# Nanobody replacements against an Entotheonella PqqD family protein

A lone histidine stands among the aliphatic side chains on the helical side of this site, next to strands bearing two tyrosines. The target is a PqqD family protein from Entotheonella, or possibly one domain of it, and the binder is a nanobody. All structures and binding outcomes are computational estimates, and none has been measured.

Target sequence: MQTSLPRQVIPKTDVLFQPLNGESILLNLYTEQYYSLDDVGTRMWELFKAHGHVDTVIQHLLAVYNVEEGHLRRDLAVLIDHLVAAKLVTTEV

Starting nanobody: QVQLQESGGGLVQAGGSLRLSCAASGSPISRYAVGWYRQAPGKQRELVAAILRRNGTYYANSVKGRFTISRDNAANTVYLQMNSLKPEDTAVYYCNVFGSIGLPSGDDYWGQGTQVTVSS

In silico complex, binder last:
Amino acid sequence: MQTSLPRQVIPKTDVLFQPLNGESILLNLYTEQYYSLDDVGTRMWELFKAHGHVDTVIQHLLAVYNVEEGHLRRDLAVLIDHLVAAKLVTTEV
Amino acid sequence: QVQLQESGGGLVQAGGSLRLSCAASGSPISRYAVGWYRQAPGKQRELVAAILRRNGTYYANSVKGRFTISRDNAANTVYLQMNSLKPEDTAVYYCNVFGSIGLPSGDDYWGQGTQVTVSS
Repeated sequence: MQTSLPRQVIPKTDVLFQPLNGESILLNLYTEQYYSLDDVGTRMWELFKAHGHVDTVIQHLLAVYNVEEGHLRRDLAVLIDHLVAAKLVTTEV
Repeated sequence: QVQLQESGGGLVQAGGSLRLSCAASGSPISRYAVGWYRQAPGKQRELVAAILRRNGTYYANSVKGRFTISRDNAANTVYLQMNSLKPEDTAVYYCNVFGSIGLPSGDDYWGQGTQVTVSS
């Protein structure tokens, strides 16, 4: 649709991540705000930690989830925008 | 919008126990990840325990083994069982829902909390 995906998503080092039974809690140490991620969001976070490149993350997600790529890209774009707004990641185009 | 009300605090001797309740209204508590937080005078509010939507639980290191968080969906309530209480557990305790990444949070307000005072 409208929001294009960045080339890279880089989790900030001042974010604490606690996986909990497939879901997770994130703490932004700078803002002192807590967030939760569901199982899909947790997997996306882990993949951004491991790879950073959005195309690589998409390929990993398509290999695991039975989802149409266009749908995945839209969901990923929404998640990335919210992670940036929460100051949990930075992006590179 | 979910509304949360804390109760169950009080004065207790060190080594004692209390059970805090976080009663929800306006929405089923099962839809939310819920945390118990505490704030002592002059300190920042800290997360002490959480229960996520699929019942994953988190405990701060300072309370592990002493505190237990649980949820009763029929009562629409989240509990914090606090055992082996210490004077350093003295604080106002609050419950709140976590912000959900991907959607604007509904209501991110803090209630009055419930005072827990542990005497030595």

Numbering is sequential along each chain, without an antibody scheme. Every replacement is in the binder and is made on the running best, initially the starting design.

## Asparagine in place of Arg54, leucine in place of Tyr58, aspartate in place of Leu103

These replacements have no clear predicted consequence for complex formation and are not kept. In CDR2, Asn54 trades a salt bridge with target Asp39 for hydrogen bonds to the backbone of target Leu20 and Asn21. Leu58 stays on target Leu20 but exchanges Ile25 for Gln18, while CDR3 position 103 still only grazes target His82. Gains and losses may cancel.

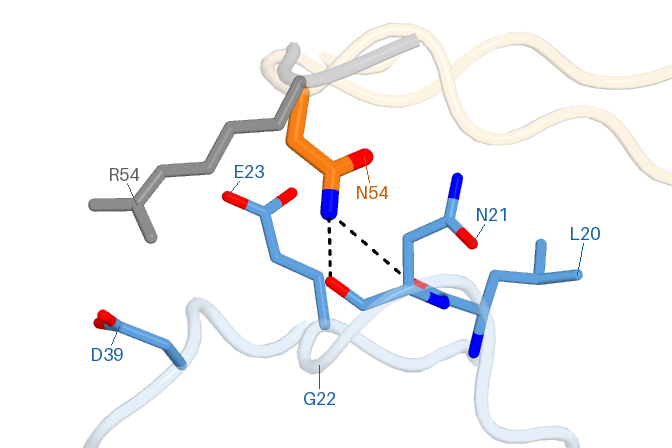
Asparagine (orange) in place of Arg54 (gray), with target Leu20, Asn21, Glu23 and Asp39 (blue). Each close-up shows one of several predicted models, with close polar atoms joined by dashes; some don't hold up in repeat predictions, and the text doesn't count them.

## Isoleucine in place of Ala50, threonine in place of Arg54, arginine in place of Gly56

This CDR2 mutant is a predicted regression from the running best and cannot be placed reliably on the target. It removes the Arg54 salt bridge and adds bulk where small residues skirted target Ile25 and Asn21, possibly crowding the interface.

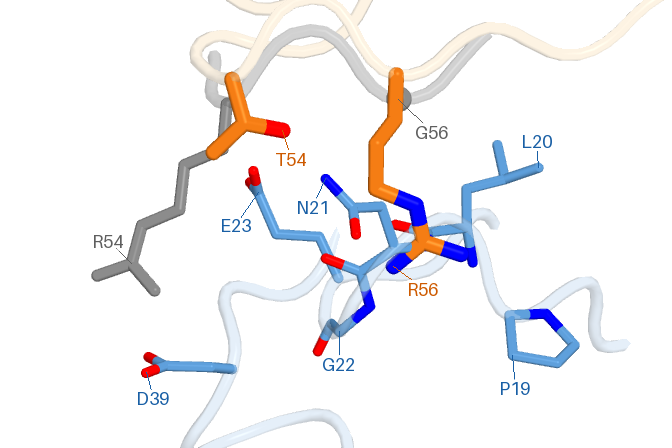
Threonine in place of Arg54 and arginine in place of Gly56, overlaid on the earlier pose near target Asn21, Glu23 and Asp39.

## Asparagine in place of Arg54, glutamate in place of Tyr58, leucine in place of Gly99

Predicted affinity decreases, and the binding geometry becomes uncertain. Asn54 was tolerated earlier, so suspicion falls on the other two. Glu58 puts charge where a ring covered hydrophobic target Leu20 and Ile25, and Leu99 alters a CDR3 residue whose backbone pairs with target Ser36.

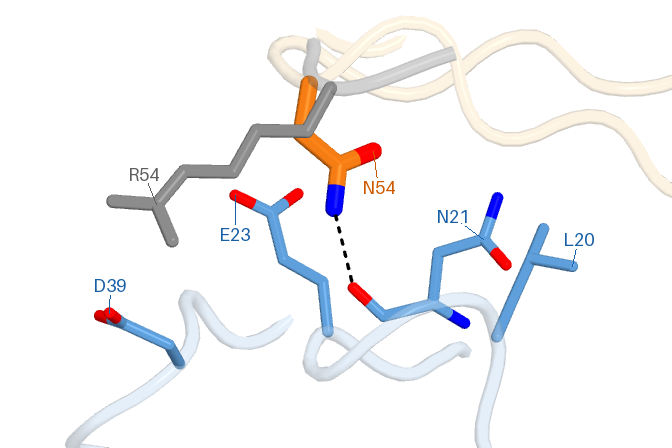
Asparagine in place of Arg54, with target Leu20, Asn21, Glu23 and Asp39.

## Asparagine in place of Arg54, glutamine in place of Ser100, leucine in place of Ile101

Owing to these replacements, the modelled complex strengthens, and this mutant becomes the running best. Asn54 again bonds to the backbone of target Leu20 and Asn21, while Gln100 stays peripheral. Leu101 keeps target Tyr35 and Leu37, exchanges Leu79 and Leu83 for His82, and adds a backbone hydrogen bond with Ser36. Leucine's branching may allow closer backbone pairing, although no replacement is isolated.

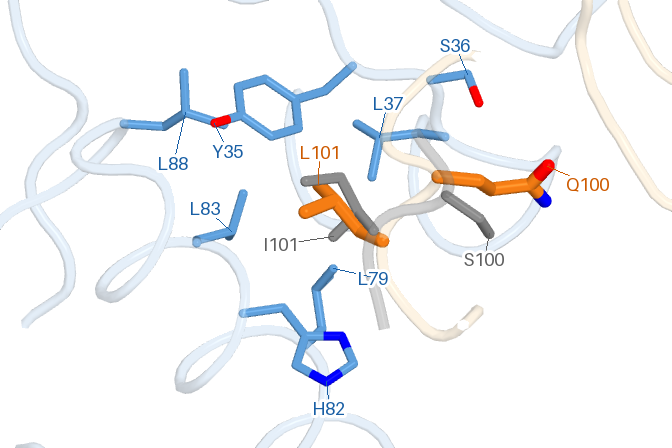
Leucine in place of Ile101 and glutamine in place of Ser100, with target Tyr35, Ser36, Leu37 and His82.

## Leucine in place of Arg53, tyrosine in place of Phe98, leucine in place of Gly99

Applied to the running best, this set strongly disfavors predicted binding and leaves no dependable pose. Arg53 only brushed target Glu23, but Phe98 lay against target Ile25, Tyr34, Tyr35 and Ser36, where an added hydroxyl may lack a partner. Leu99 also recurs from an earlier loss.

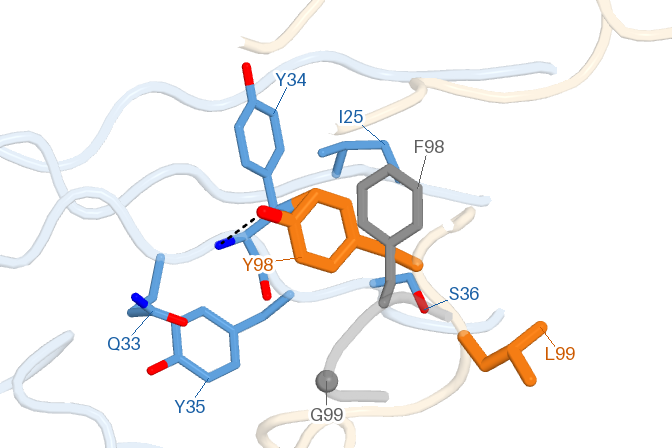
Tyrosine in place of Phe98 and leucine in place of Gly99, with target Ile25, Tyr34, Tyr35 and Ser36.

## Alanine in place of Leu52, tryptophan in place of Phe98, serine in place of Gly102

These replacements are predicted to weaken binding greatly, with no settled pose. Alanine is probably too short to cover target Leu20, Glu23, Ser24 and Ile25 as Leu52 did. Tryptophan may overfill position 98, and serine may disturb the backbone bond from Gly102 to target His82.

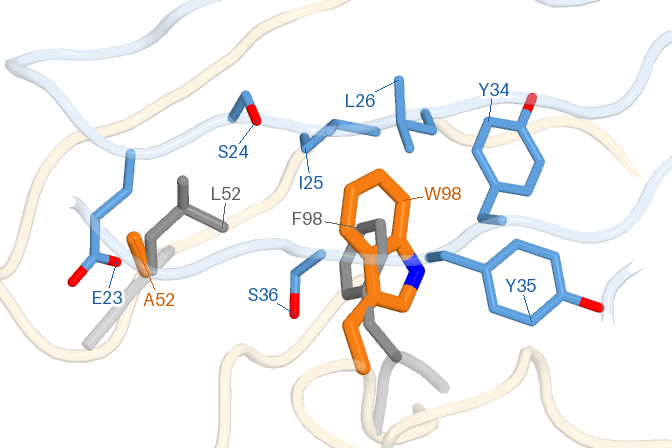
Alanine in place of Leu52 and tryptophan in place of Phe98, overlaid on the earlier pose near target Ile25 and Tyr34.

## Aspartate in place of Ala50, isoleucine in place of Leu101

The computed consequence of this pair is a large loss, with the binder's placement unresolved. Ile101 was compatible with the starting complex, so the likelier problem is Asp50, a charge beside hydrophobic target Ile25.

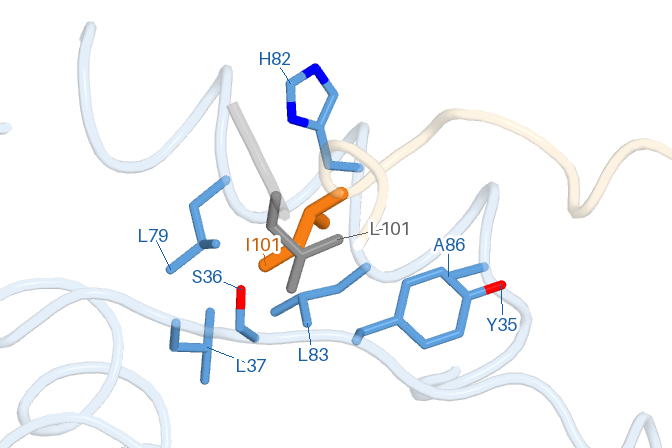
Isoleucine in place of Leu101, overlaid on the earlier pose near target Tyr35, Leu37 and His82.

## Arginine in place of Tyr58, glycine in place of Leu101, asparagine in place of Asp107

This mutant falls far behind the running best in predicted binding and has no reliable pose. Arg58 brings charge to target Leu20 and Ile25, while Gly101 leaves no side chain against target Tyr35, Leu37 and His82. Either could be costly, whereas Asp107 had no lasting contact to lose.

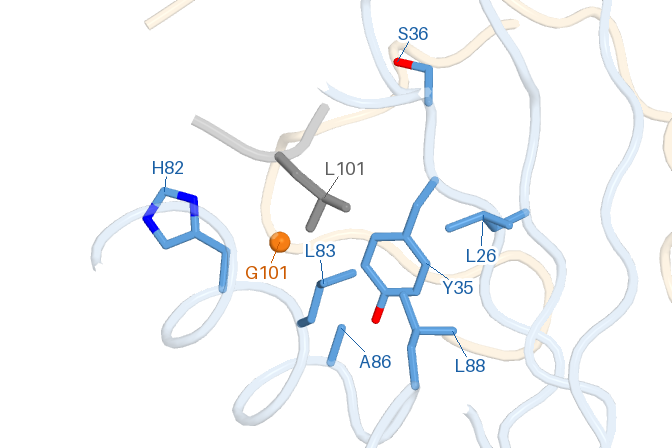
Glycine in place of Leu101, overlaid on the earlier pose near target Tyr35, Ser36 and His82.

## Leucine in place of Phe98, histidine in place of Asp107

Predicted affinity is roughly maintained, and the running best stands. Leu98 keeps target Ile25 and Ser36 but loses both tyrosines, and position 107 still makes no regular contact. An aromatic ring at 98 therefore appears dispensable.

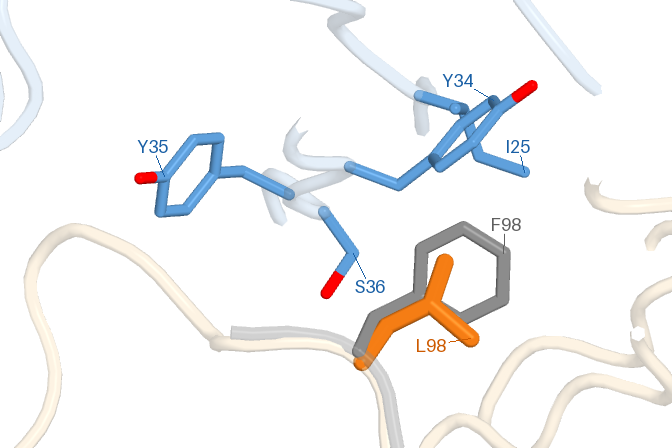
Leucine in place of Phe98, with target Ile25, Tyr34, Tyr35 and Ser36.

## Tyrosine in place of Leu52, tyrosine in place of Arg53, glutamate in place of Gly99

With these replacements, the modelled complex weakens sharply and loses its defined geometry. Two rings may fit poorly along target Leu20 to Ile25. Losing Arg53 and adding Glu99 also makes the binder more negative near an acidic surface that includes target Glu23 and Asp38.

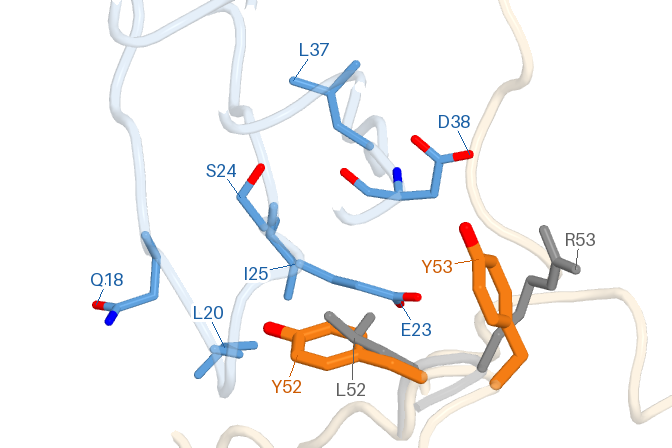
Tyrosines in place of Leu52 and Arg53, overlaid on the earlier pose near target Leu20, Glu23, Ile25 and Asp38.

## Isoleucine in place of Leu52, glycine in place of Arg53, serine in place of Gly99

This combination strongly disfavors computed binding, and no trustworthy pose emerges. Isoleucine branches nearer the backbone and may fit target Ser24 and Ile25 less well, while Gly53 may loosen CDR2. Every mutant lacking Arg53 so far fares poorly, but each also changes Gly99.

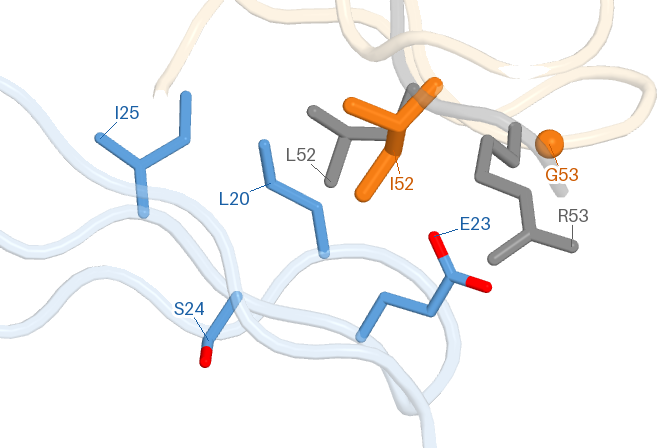
Isoleucine in place of Leu52 and glycine in place of Arg53, overlaid on the earlier pose near target Leu20, Glu23 and Ile25.

## Methionine in place of Leu52, valine in place of Thr57, asparagine in place of Leu101

These replacements are predicted to leave binding about unchanged and are not kept. Met52 retains only target Leu20 and Ile25, and Val57 stays marginal. Asn101 keeps target Ser36 and Leu37, trading Tyr35 and His82 for hydrogen bonds to Asp38. These bonds may offset the lost packing and two bonds lost elsewhere, from binder Asn54 to target Leu20 and binder Gly102 to target His82.

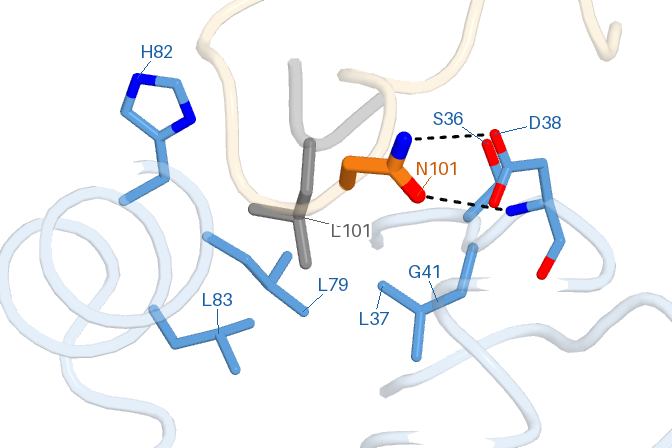
Asparagine in place of Leu101, with target Ser36, Leu37, Asp38 and His82.

## Valine in place of Leu101, lysine in place of Gly102

The predicted consequence is a large loss, with no convincing pose. Valine may be too short to span target Tyr35, Leu37 and His82. Lysine could also restrict the backbone shape that lets Gly102 bond to that histidine.

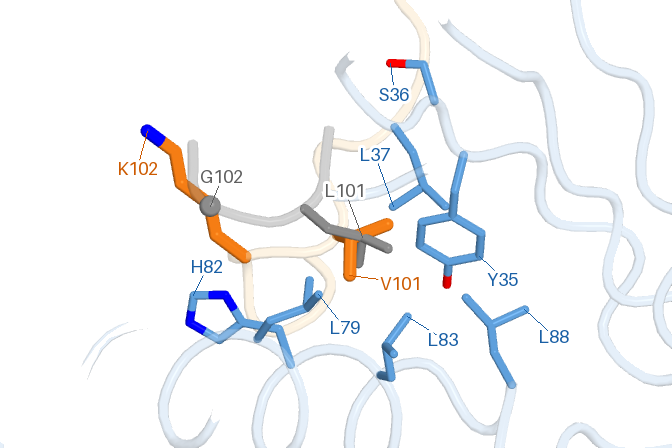
Valine in place of Leu101 and lysine in place of Gly102, with target Tyr35, Leu37 and His82.

## Serine in place of Gly56, leucine in place of Tyr58

This pair is a large predicted improvement and becomes the running best. Where glycine only grazed target Asn21, Ser56 hydrogen-bonds to it, and both rests on target Leu20 and bonds to its backbone. Leu58 shifts from target Leu20 to Gln18, keeping Ile25. Binder Arg53 gains a backbone bond to target Glu23, while framework Gln44 loses its bond to target Glu32. Leu58 appeared earlier in a neutral mutant, which suggests a role for serine or the combination.

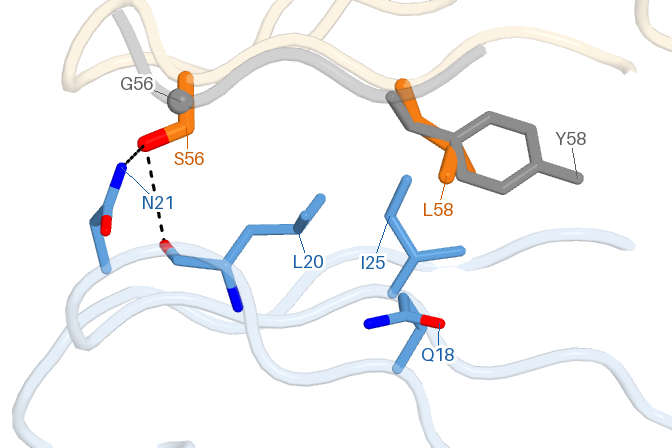
Serine in place of Gly56 and leucine in place of Tyr58, with target Gln18, Leu20, Asn21 and Ile25.

## Lysine in place of Asn54, leucine in place of Gln100

Predicted affinity decreases steeply. Lys54 forms a salt bridge with target Asp39 but gives up the bonds to the backbone of target Leu20 and Asn21, and binder Leu52, Arg53 and Ser56 each lose a contact. Position 100 remains peripheral, so the short amide at 54 probably serves this loop better than a long cation.

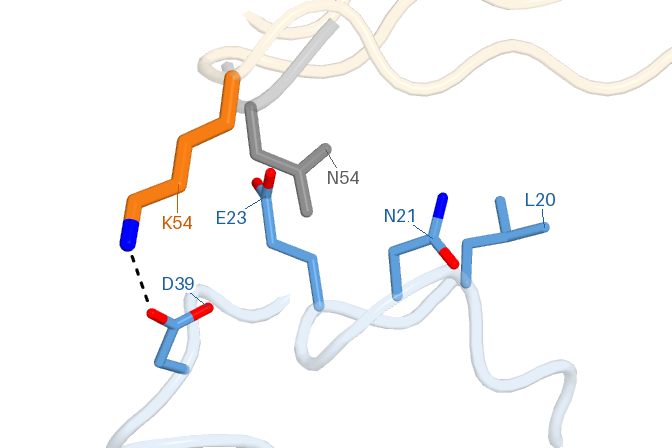
Lysine in place of Asn54, with target Leu20, Asn21, Glu23 and Asp39.

## Asparagine in place of Tyr32, methionine in place of Leu52

Owing to this pair, the modelled complex strengthens, and both replacements are carried forward. Met52 covers the same target residues as leucine, and CDR1 position 32 has no persistent contact before or after. Binder Leu58 regains target Leu20, but the contacts do little to explain the gain.

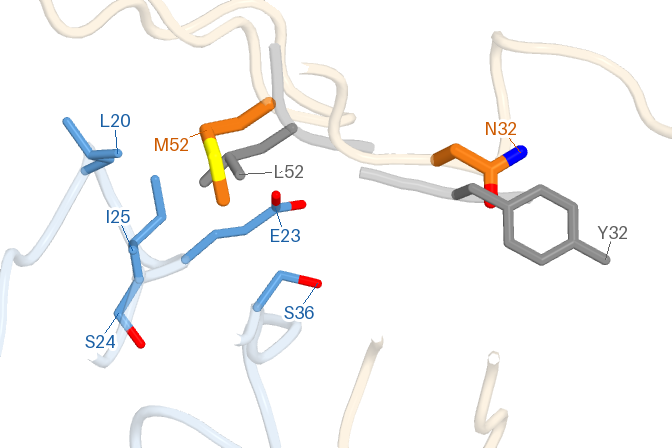
Methionine in place of Leu52 and asparagine in place of Tyr32, with target Leu20, Glu23, Ile25 and Ser36.

## Arginine in place of Ser56, alanine in place of Leu58, tyrosine in place of Gln100

Applied to the running best, these replacements heavily disfavor predicted binding and leave the pose undetermined. Arginine may be too large for serine's place against target Leu20, and alanine too small to reach target Gln18 and Leu20. Gln100 had little contact to lose.

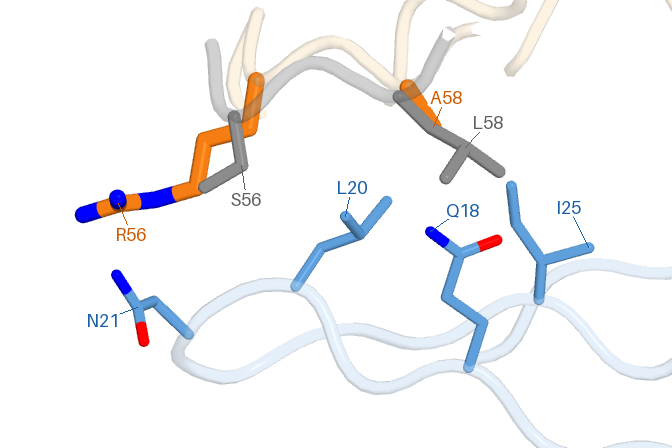
Arginine in place of Ser56 and alanine in place of Leu58, with target Gln18, Leu20, Asn21 and Ile25.

## Arginine in place of Gly99, aspartate in place of Leu103, serine in place of Asp108

This CDR3 mutant is predicted to strengthen binding and becomes the running best. Arg99 preserves the backbone pairing with target Ser36 and adds packing on Tyr35, so glycine is not required here. Asp103 gives up target Asp75 and Val78, but binder Pro104 now meets Val78, and binder Asn54 gains a backbone bond to target Glu23. Ser108 loses only a glancing contact with target Gln33. The credit cannot be divided among the three.

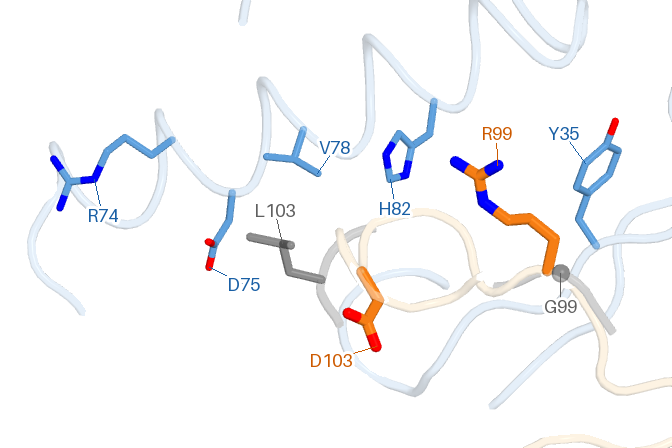
Arginine in place of Gly99 and aspartate in place of Leu103, with target Tyr35, Asp75, Val78 and His82.

## Histidine in place of Ala33, tyrosine in place of Met52

The computed consequence is a large loss. His33 in CDR1 reaches target Ile25, while Tyr52 keeps target Leu20 and Ile25 and bonds to Gln18 but loses Glu23 and Ser24. Binder Arg53 moves its salt bridge from target Asp38 to Glu23 and loses its backbone bond, and binder Asn54 releases target Leu20. The two rings may displace CDR2.

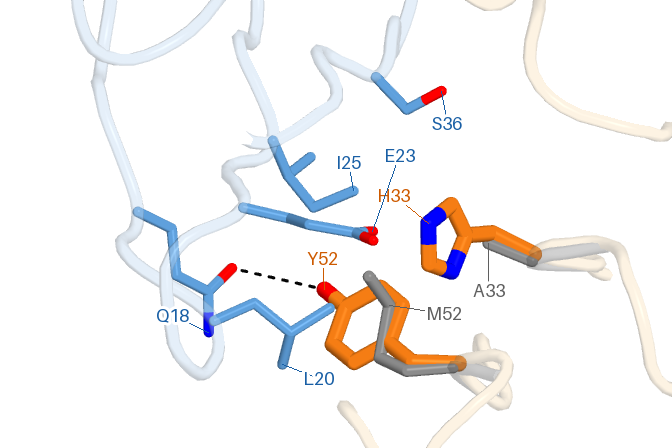
Histidine in place of Ala33 and tyrosine in place of Met52, with the old binder overlaid on the new pose near target Gln18, Glu23 and Ile25.

## The final design and what the target favors

The overall best is the mutant that introduces Arg99, Asp103 and Ser108, and it inherits Asn32, Met52, Asn54, Ser56, Leu58, Gln100 and Leu101. Its interface is modelled with confidence, and its predicted binding far exceeds that of the start.

Final nanobody: QVQLQESGGGLVQAGGSLRLSCAASGSPISRNAVGWYRQAPGKQRELVAAIMRNNSTLYANSVKGRFTISRDNAANTVYLQMNSLKPEDTAVYYCNVFRQLGDPSGDSYWGQGTQVTVSS

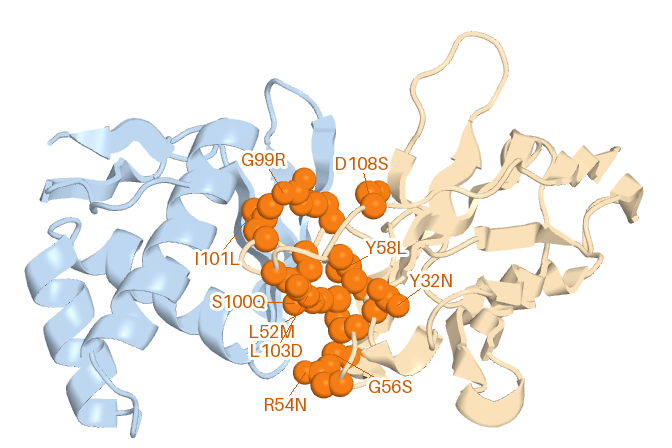
The final complex, with the target pale blue, the binder pale orange and side chains that differ from the start as orange spheres.

In CDR2, the predictions favor methionine or leucine at 52 against target Leu20 and Ile25, and leucine at 58 against target Gln18 and Leu20. Short polar residues, Asn54 and Ser56, suit the turn at target Leu20 and Asn21, while Arg53 engages acidic target Glu23 and Asp38.

In CDR3, they favor phenylalanine or leucine at 98 on target Ile25, and Arg99 and Leu101 packing on target Tyr35 while their backbones pair with Ser36. Asparagine also appears tolerated at 101. Gly102 and Pro104 meet the target helix at His82 and Val78, and framework Tyr37 and Leu47 cover target Tyr34.

Predicted losses accompany bulk or charge at binder position 50, tyrosine or alanine at 52, lysine at 54, arginine at 56, charge at 58, rings larger than phenylalanine at 98, glycine or valine at 101, and replacement of Arg53 or Gly102. Each was tried alongside other replacements, so these cautions are provisional.